# Editing a helical minibinder against Chlorobaculum tepidum thiol peroxidase

The surface of Chlorobaculum tepidum thiol peroxidase covered by the binder was formed mainly by helices and adjoining loops. It combined nonpolar patches of alanine, valine, leucine and proline with both acidic and basic side chains. A 71-residue minibinder lay against it through its first two helices. All structures and outcomes described here were predicted by computation, and none was measured in an experiment.

Target sequence: MIMATITLKGNSIHTAGELPAVGSQLPAFTLVKSDLSEVSPADFAGKKLVLNIFPSLDTAVCAASVRRFNKEAGERGDAVVLCISADLPFAQGRFCTTEGLDNVVPLSVYRSPEFGLDYGLTITDGPLKGLLSRAVIVTDASGKVLYAEQVPEIVQEPDYDKALAALA

Starting binder sequence: DQYVLNDLDRVEGLLARAERMEDLGRYGYMLGFALDDLEFIRKEMREEGIDNEREYERVRRRYEELVEARR

Co-folded model of the target and the binder:
Amino acid sequence: MIMATITLKGNSIHTAGELPAVGSQLPAFTLVKSDLSEVSPADFAGKKLVLNIFPSLDTAVCAASVRRFNKEAGERGDAVVLCISADLPFAQGRFCTTEGLDNVVPLSVYRSPEFGLDYGLTITDGPLKGLLSRAVIVTDASGKVLYAEQVPEIVQEPDYDKALAALA
Amino acid sequence: DQYVLNDLDRVEGLLARAERMEDLGRYGYMLGFALDDLEFIRKEMREEGIDNEREYERVRRRYEELVEARR
């Protein structure tokens, strides 16, 4: 098992592995929408995907990322923004309603602990153990990974410009 | 522009949860997360020219009170 090292306020913490490689096919997933239904990549066939992944909506950095991708990518007709965390669907739904965010799809991993393992995202130690690390993955319409960013310090924002550029 | 107020509300909720914690280790982590959020919110206010200074200072003061209460 290959563990990756990131930081929390400069202190080393670890994830379950590495992100899917650029050029590879996105690993399968089944995640839960805010209405408790399940989705997989097949439900978004023909669309580019932005997987915006983070520990929890209840932090300012995570909330900012959702708002940024809602505005900058979510309004595109050719892309779907998936906002993925370990928050429960109820909390995700409330967040999007409160923020007026209609152009992102919040998805919960609570039924699918394998997602964080398969994507190398689960934090394995420290106070955030069990939550997903911060990452952004962008795919083309066929599910091929165009961009993959493991954010090295969990409290920092992802590189929005690079992620958005990958949506060419 | 409502999002700064929403972010501050979330910090205030986090502080309320921290106040009820008996474990000093978890208490310290929660206050650290609150401070991280407050610093990020102040940065956003500056960069975007958003003026929620009164509400920001109210929540910042609450944070400082909790830090002082358990030193």
């Amino acid at each position: 098992m290959i563990m990756a090292t990131i930081t929390l306020k400069g202190n080393s913490i670890h994830t379950a592995g590495e992100l899917p490689a650029v050029g590879s096919q996105l690993p399968a997933f089944t995640l839960v929408k805010s209405d408790l239904s399940e989705v997989s990549p097949a439900d978004f066939a023909g669309k580019k995907l932005v997987l915006n992944i983070f520990p929890s909506l209840d932090t300012a950095v995570c909330a900012a990322s959702v708002r940024r991708f809602n505005k900058e990518a979510g309004e595109r007709g050719d892309a779907v923004v998936l906002c993925i965390s370990a928050d429960l669907p109820f909390a995700q739904g409330r967040f999007c309603t409160t923020e007026g965010l209609d152009n992102v799809v919040p998805l919960s991993v609570y039924r699918s602990p394998e997602f964080g393992l398969d994507y190398g995202l689960t934090i394995t130690d420290g106070p955030l153990k069990g939550l997903l690390s911060r990452a952004v993955i962008v795919t083309d319409a066929s599910g091929k990974v165009l961009y993959a960013e493991q954010v090295p310090e969990i409290v920092q924002e992802p590189d929005y410009d690079k992620a958005l550029a990958a949506l060419a | 522009d409502q999002y700064v107020l929403n972010d501050l509300d979330r910090v205030e909720g986090l502080l309320a949860r921290a106040e009820r914690m008996e474990d000093l280790g978890r208490y310290g982590y929660m206050l650290g997360f609150a401070l991280d959020d407050l610093e990020f919110i102040r940065k956003e206010m500056r960069e975007e020219g958003i003026d929620n200074e009164r509400e920001y200072e109210r929540v910042r003061r609450r944070y400082e009170e909790l830090v002082e209460a358990r030193r």

At the start, binder helix 1 made largely polar contacts around target Asp58, Arg67 and Glu99. Helix 2 placed Phe33 against target Leu8 and Leu128, and Phe40 against target Ala60, Val61, Ala64 and Glu157. Each variant was compared with the baseline, meaning the best design at that point. All edits were made in the binder.

## Helix 1 beside target Asp58

The predicted effect of L14K was positive, and this variant became the baseline. Binder Leu14, in helix 1, had made no stable contact with the target, whereas Lys14 formed a hydrogen bond to the backbone of target Asp58. Binder Arg17 also gained a salt bridge to that aspartate. A long side chain ending in a charged hydrogen-bond donor probably suited this loop better than a hydrocarbon did.

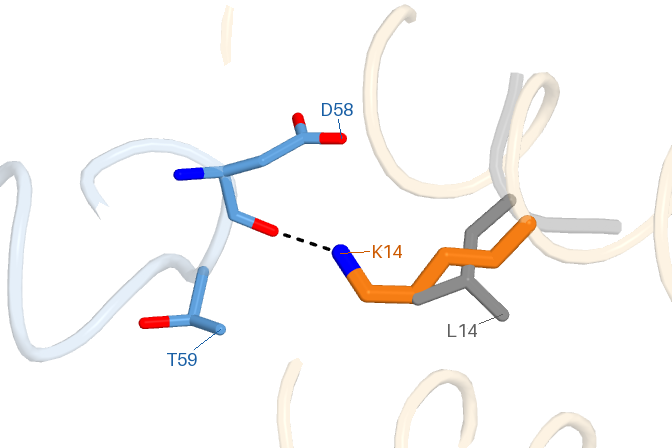
The L14K edit near target Asp58 and Thr59, with the old side chain in gray, the new one in orange and target residues in blue. In every panel, a dashed line is a polar contact in that particular model; the text counts only contacts that most of the models share.

## Around target Arg67 and Glu99

Y3H was predicted to be neutral and was not kept. In helix 1, the binder's tyrosine and the histidine replacing it both rested against target Arg67. Either flat ring can lie along an arginine side chain, which may explain the tolerance.

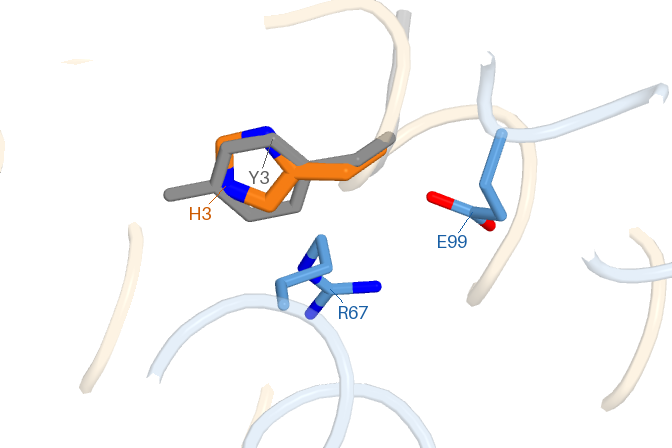
The Y3H edit with target Arg67 and Glu99.

Combining Y3H with E44L was expected to help slightly, and both edits entered the baseline. Binder His3 preserved the ring contact with target Arg67. In helix 2, Glu44 had formed a salt bridge to the same arginine, which Leu44 only grazed. Because Y3H alone had been neutral, E44L was the likelier source of the gain, although the contacts did not explain why giving up a salt bridge would help.

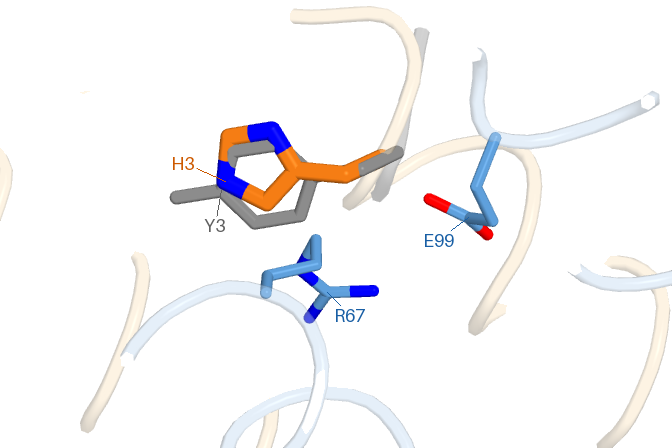
The Y3H edit of this variant, shown beside target Arg67 and Glu99.

A variant carrying D1N, H3Y and N52L left the prediction essentially unchanged and was set aside. The restored binder Tyr3 lay against target Glu99 as well as Arg67 and added a backbone hydrogen bond to the arginine, while binder Asp7 lost its contact with target Ala60. Binder loop positions 1 and 52 had no lasting target contact before or after.

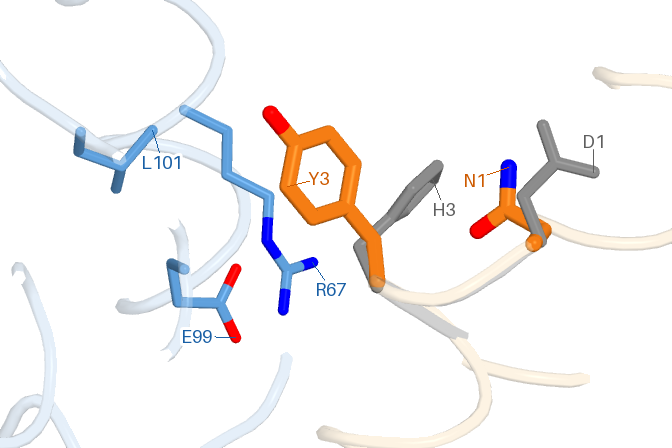
The H3Y and D1N edits, with target Arg67, Glu99 and Leu101.

H3Y together with L24P also had no appreciable predicted effect, so the baseline stood. Binder Tyr3 again reached target Arg67 and Glu99, and binder Phe33 lost contact with target Pro127. Position 24 of helix 2 did not engage the target as either leucine or proline. Proline often disrupts helices, but may have been tolerated here because it sat near the beginning of one.

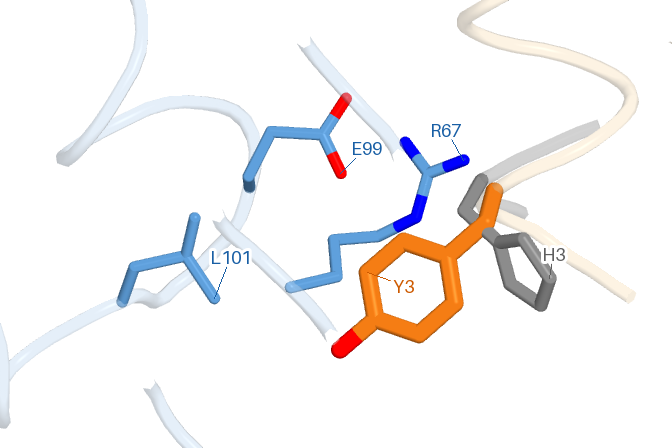
The H3Y edit alongside target Arg67, Glu99 and Leu101.

For N6S with L44E, the predicted effect was negative, and neither edit was retained. Binder Asn6, in helix 1, had lain against target Glu99 and hydrogen-bonded to it, but the shorter serine scarcely reached it. Binder Glu44 recovered its salt bridge to target Arg67, while binder Phe33 lost contact with target Pro127. The missing hydrogen bond was a plausible cost, but it could not be separated from the reversal at position 44.

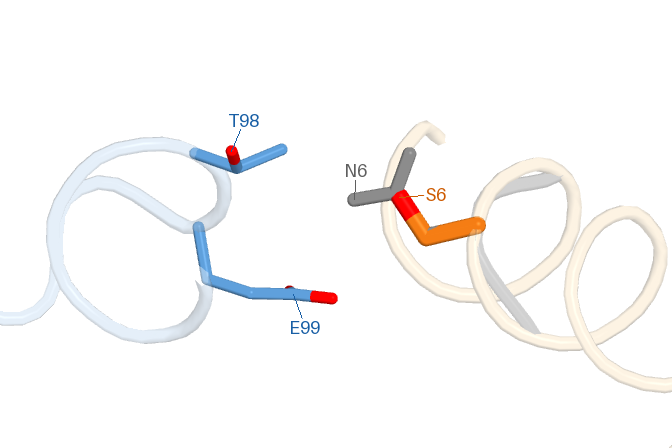
The N6S edit with target Thr98 and Glu99.

H3Y alone was expected neither to help nor to hurt, and His3 stayed. The binder's tyrosine leaned on target Arg67 as the histidine had, although binder Asp7 and Phe33 lost their respective contacts with target Ala60 and Pro127. The two rings thus appeared interchangeable whether position 44 held glutamate or leucine.

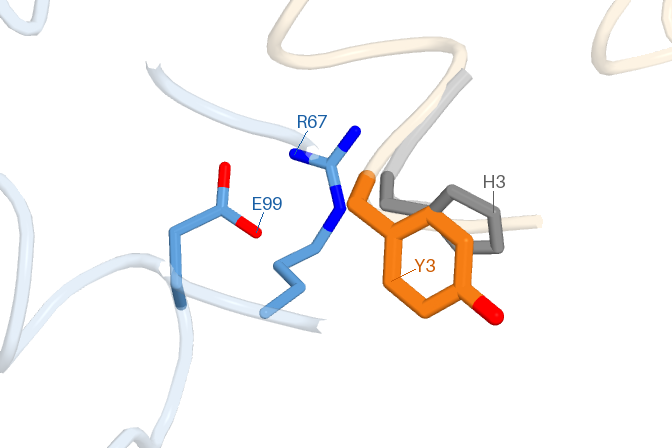
The H3Y edit next to target Arg67 and Glu99.

The pair N6Q and R10H was expected to hurt and was discarded. In the baseline, binder Asn6 hydrogen-bonded to target Glu99. Binder Arg10, a turn along helix 1, formed a salt bridge with that glutamate and lay against target Asp58 and Phe95, despite the nearby positive charge of target Arg67. The variant could not be placed reliably, so its contacts were unknown. Histidine is shorter than arginine and mostly uncharged, and glutamine is longer than asparagine, so either edit could have disturbed the pairing with Glu99.

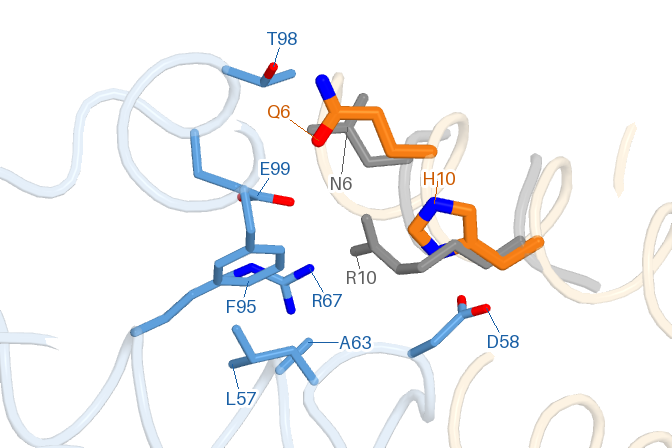
The R10H and N6Q edits, with target residues including Asp58, Arg67, Phe95 and Glu99.

## The patch at target Ala60, Val61 and Ala64

F40W had a strongly negative predicted effect and was rejected. Binder Phe40, in helix 2, had covered target Ala60, Val61, Ala64 and Glu157, and with tryptophan no dependable arrangement of the complex emerged. This single edit suggested that the patch accommodated a phenyl ring but not the larger indole.

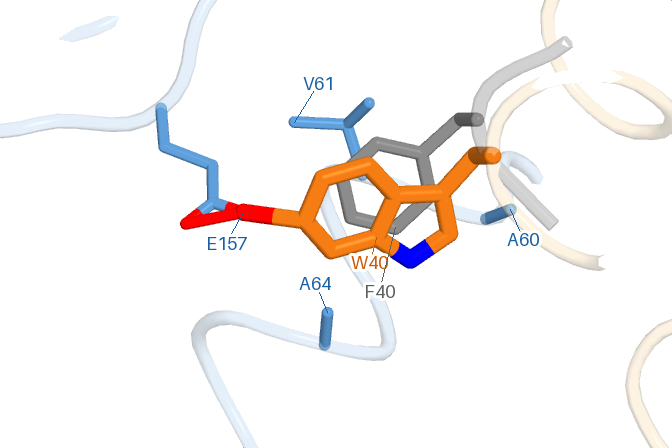
The F40W edit with target Ala60, Val61, Ala64 and Glu157.

## Along helix 1

V4I with G13A was expected to help, and both were carried forward. Neither helix 1 position touched the target consistently before or after, and binder Asp7 lost contact with target Ala60, so the contacts did not account for the gain. Alanine favors helices more than glycine does and may have steadied the binder, but neither edit was tested alone.

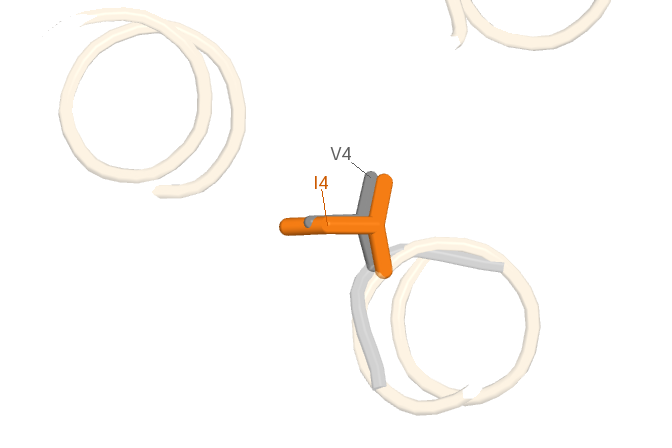
The V4I edit, with no target residue near enough to be drawn.

The predicted effect of K14S was probably negative, and Lys14 remained. Serine lost the hydrogen bond to the backbone of target Asp58 and found no other stable contact, while binder Asn6 no longer nestled against target Glu99. Together with the earlier leucine, this suggested that position 14 benefited from both reach and a hydrogen-bond donor.

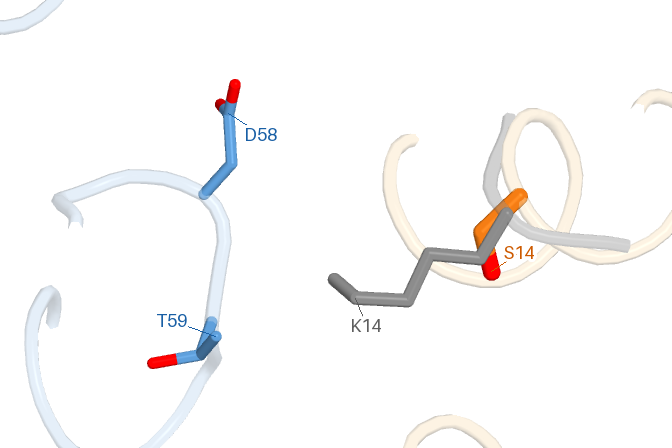
The K14S edit near target Asp58 and Thr59.

## Helix 2 and the surface from target Pro127 to Ala60

A18V, Y29M and N52L together had a slightly positive predicted effect and joined the baseline. Binder Met29, in helix 2, lay against target Pro127 as the tyrosine had, a nonpolar contact suited to either side chain. Binder positions 18, in helix 1, and 52, in a loop, remained without stable target contacts. A backbone hydrogen bond between binder Gly32 and target Lys9, also seen in the starting design, reappeared. No single edit could be credited.

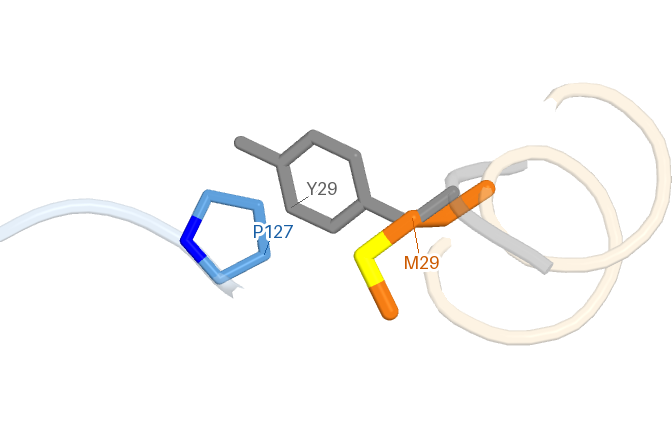
The Y29M edit beside target Pro127.

The combination of H3D, N6S and D37I was expected to hurt greatly and was dropped. In the baseline, binder His3 contacted target Arg67 and binder Asn6 bonded to target Glu99. Binder Asp37, in helix 2, sat against target Thr59 and Ala60 and hydrogen-bonded to the Ala60 backbone. The variant had no trustworthy placement on the target. It removed a ring, shortened a polar side chain and replaced a hydrogen-bond acceptor with a hydrocarbon, any of which might have contributed.

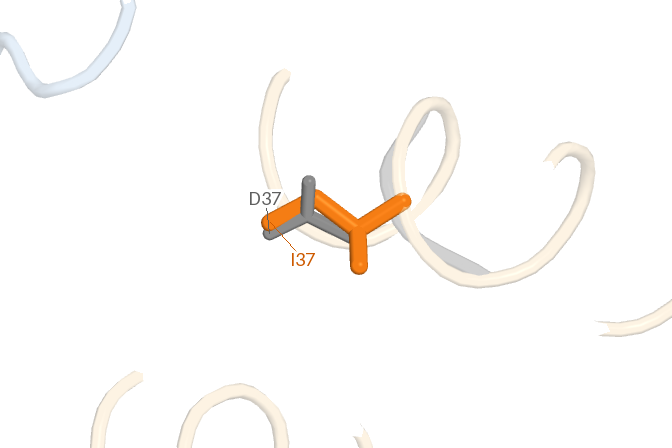
The D37I edit, with the old binder overlaid on the new pose and no target residue close enough to draw.

G25D made little difference to the prediction and was not adopted. Neither glycine nor aspartate at this early helix 2 position held a target contact. Elsewhere, binder Arg10 exchanged its packing against target Asp58 for a salt bridge with it.

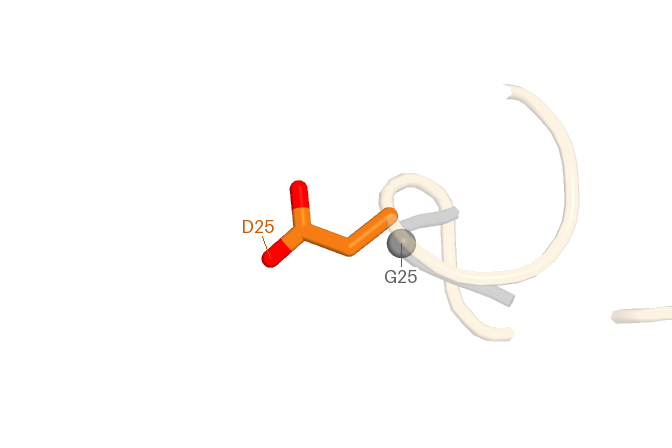
The G25D edit, with no target residue within drawing distance.

With R20P and G32D, the predicted effect was negative, and the baseline was retained. Binder Asp32, in helix 2, rested against target Lys9 but lacked the backbone hydrogen bond made by glycine, and no salt bridge replaced it despite the opposite charges. Binder position 20 had no stable target contact in either form, although proline could have distorted helix 1. Either edit might have been responsible.

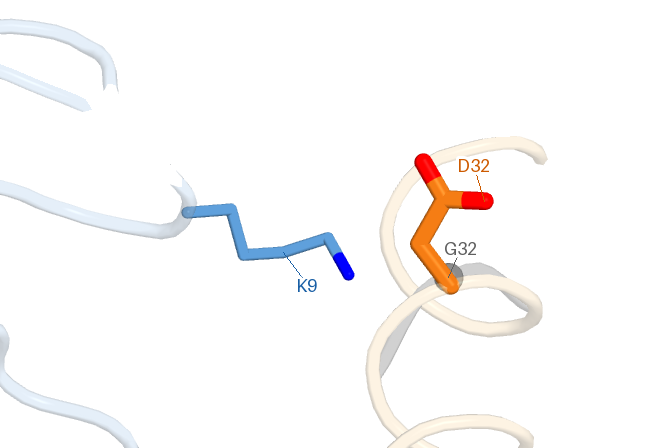
The G32D edit with target Lys9.

G32D, F40V and L44E together produced a large negative predicted effect and were not kept. The baseline had binder Gly32 bonded to target Lys9, binder Phe40 spread over the patch around target Val61, and binder Leu44 brushing target Ala64 and Arg67. The variant's position on the target was too uncertain to assign contacts. Valine may have been too small to replace the ring, but the other two edits had also appeared in unfavorable variants.

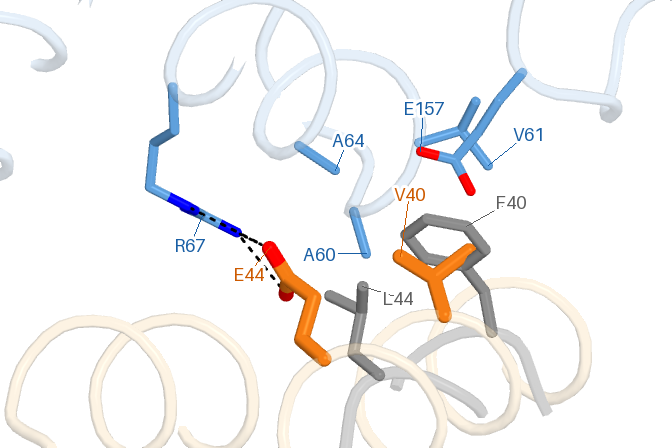
The F40V and L44E edits with target Ala60, Val61, Ala64, Arg67 and Glu157.

## The whole interface

The best design overall was the baseline established by A18V, Y29M and N52L, which also carried Y3H, V4I, G13A, L14K and E44L. Relative to the start, the combined predicted effect was strongly positive, and the interface was modelled with moderate confidence.

Final binder sequence: DQHILNDLDRVEAKLARVERMEDLGRYGMMLGFALDDLEFIRKLMREEGIDLEREYERVRRRYEELVEARR

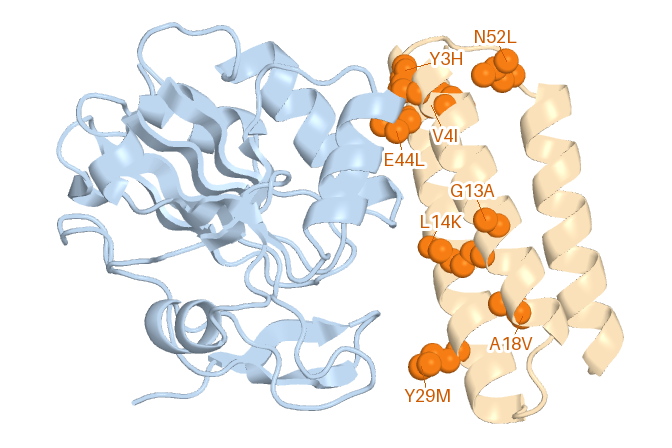
The whole final complex, with the target in pale blue, the binder in pale orange and side chains that differ from the start as orange spheres.

On binder helix 1, the predictions favored polar side chains able to reach the target's acidic residues. The clearest case was a long donor, Lys14, at the backbone of target Asp58. Binder Asn6 and Arg10 were favored opposite target Glu99, although they were changed only alongside other edits. At binder position 3, either histidine or tyrosine served against target Arg67.

On binder helix 2, the predictions favored Phe40 over the patch of target Ala60, Val61 and Ala64. Combined edits also supported keeping binder Gly32 beside target Lys9 and an acceptor, Asp37, at the backbone of target Ala60. Leucine appeared slightly preferable to glutamate at binder position 44, and methionine or tyrosine at position 29 covered target Pro127. Other final contacts were never tested by editing: binder Phe33 and Ile41 supplied nonpolar packing, and binder Asp7, Asp36 and Lys43 formed salt bridges with target Arg67, Lys9 and Glu157, respectively.

The predictions argued most directly against tryptophan at binder position 40 and, with less certainty, serine at 14. They also disfavored combinations that shrank binder Phe40, replaced Asn6, Arg10 or Asp37, or put aspartate at position 32.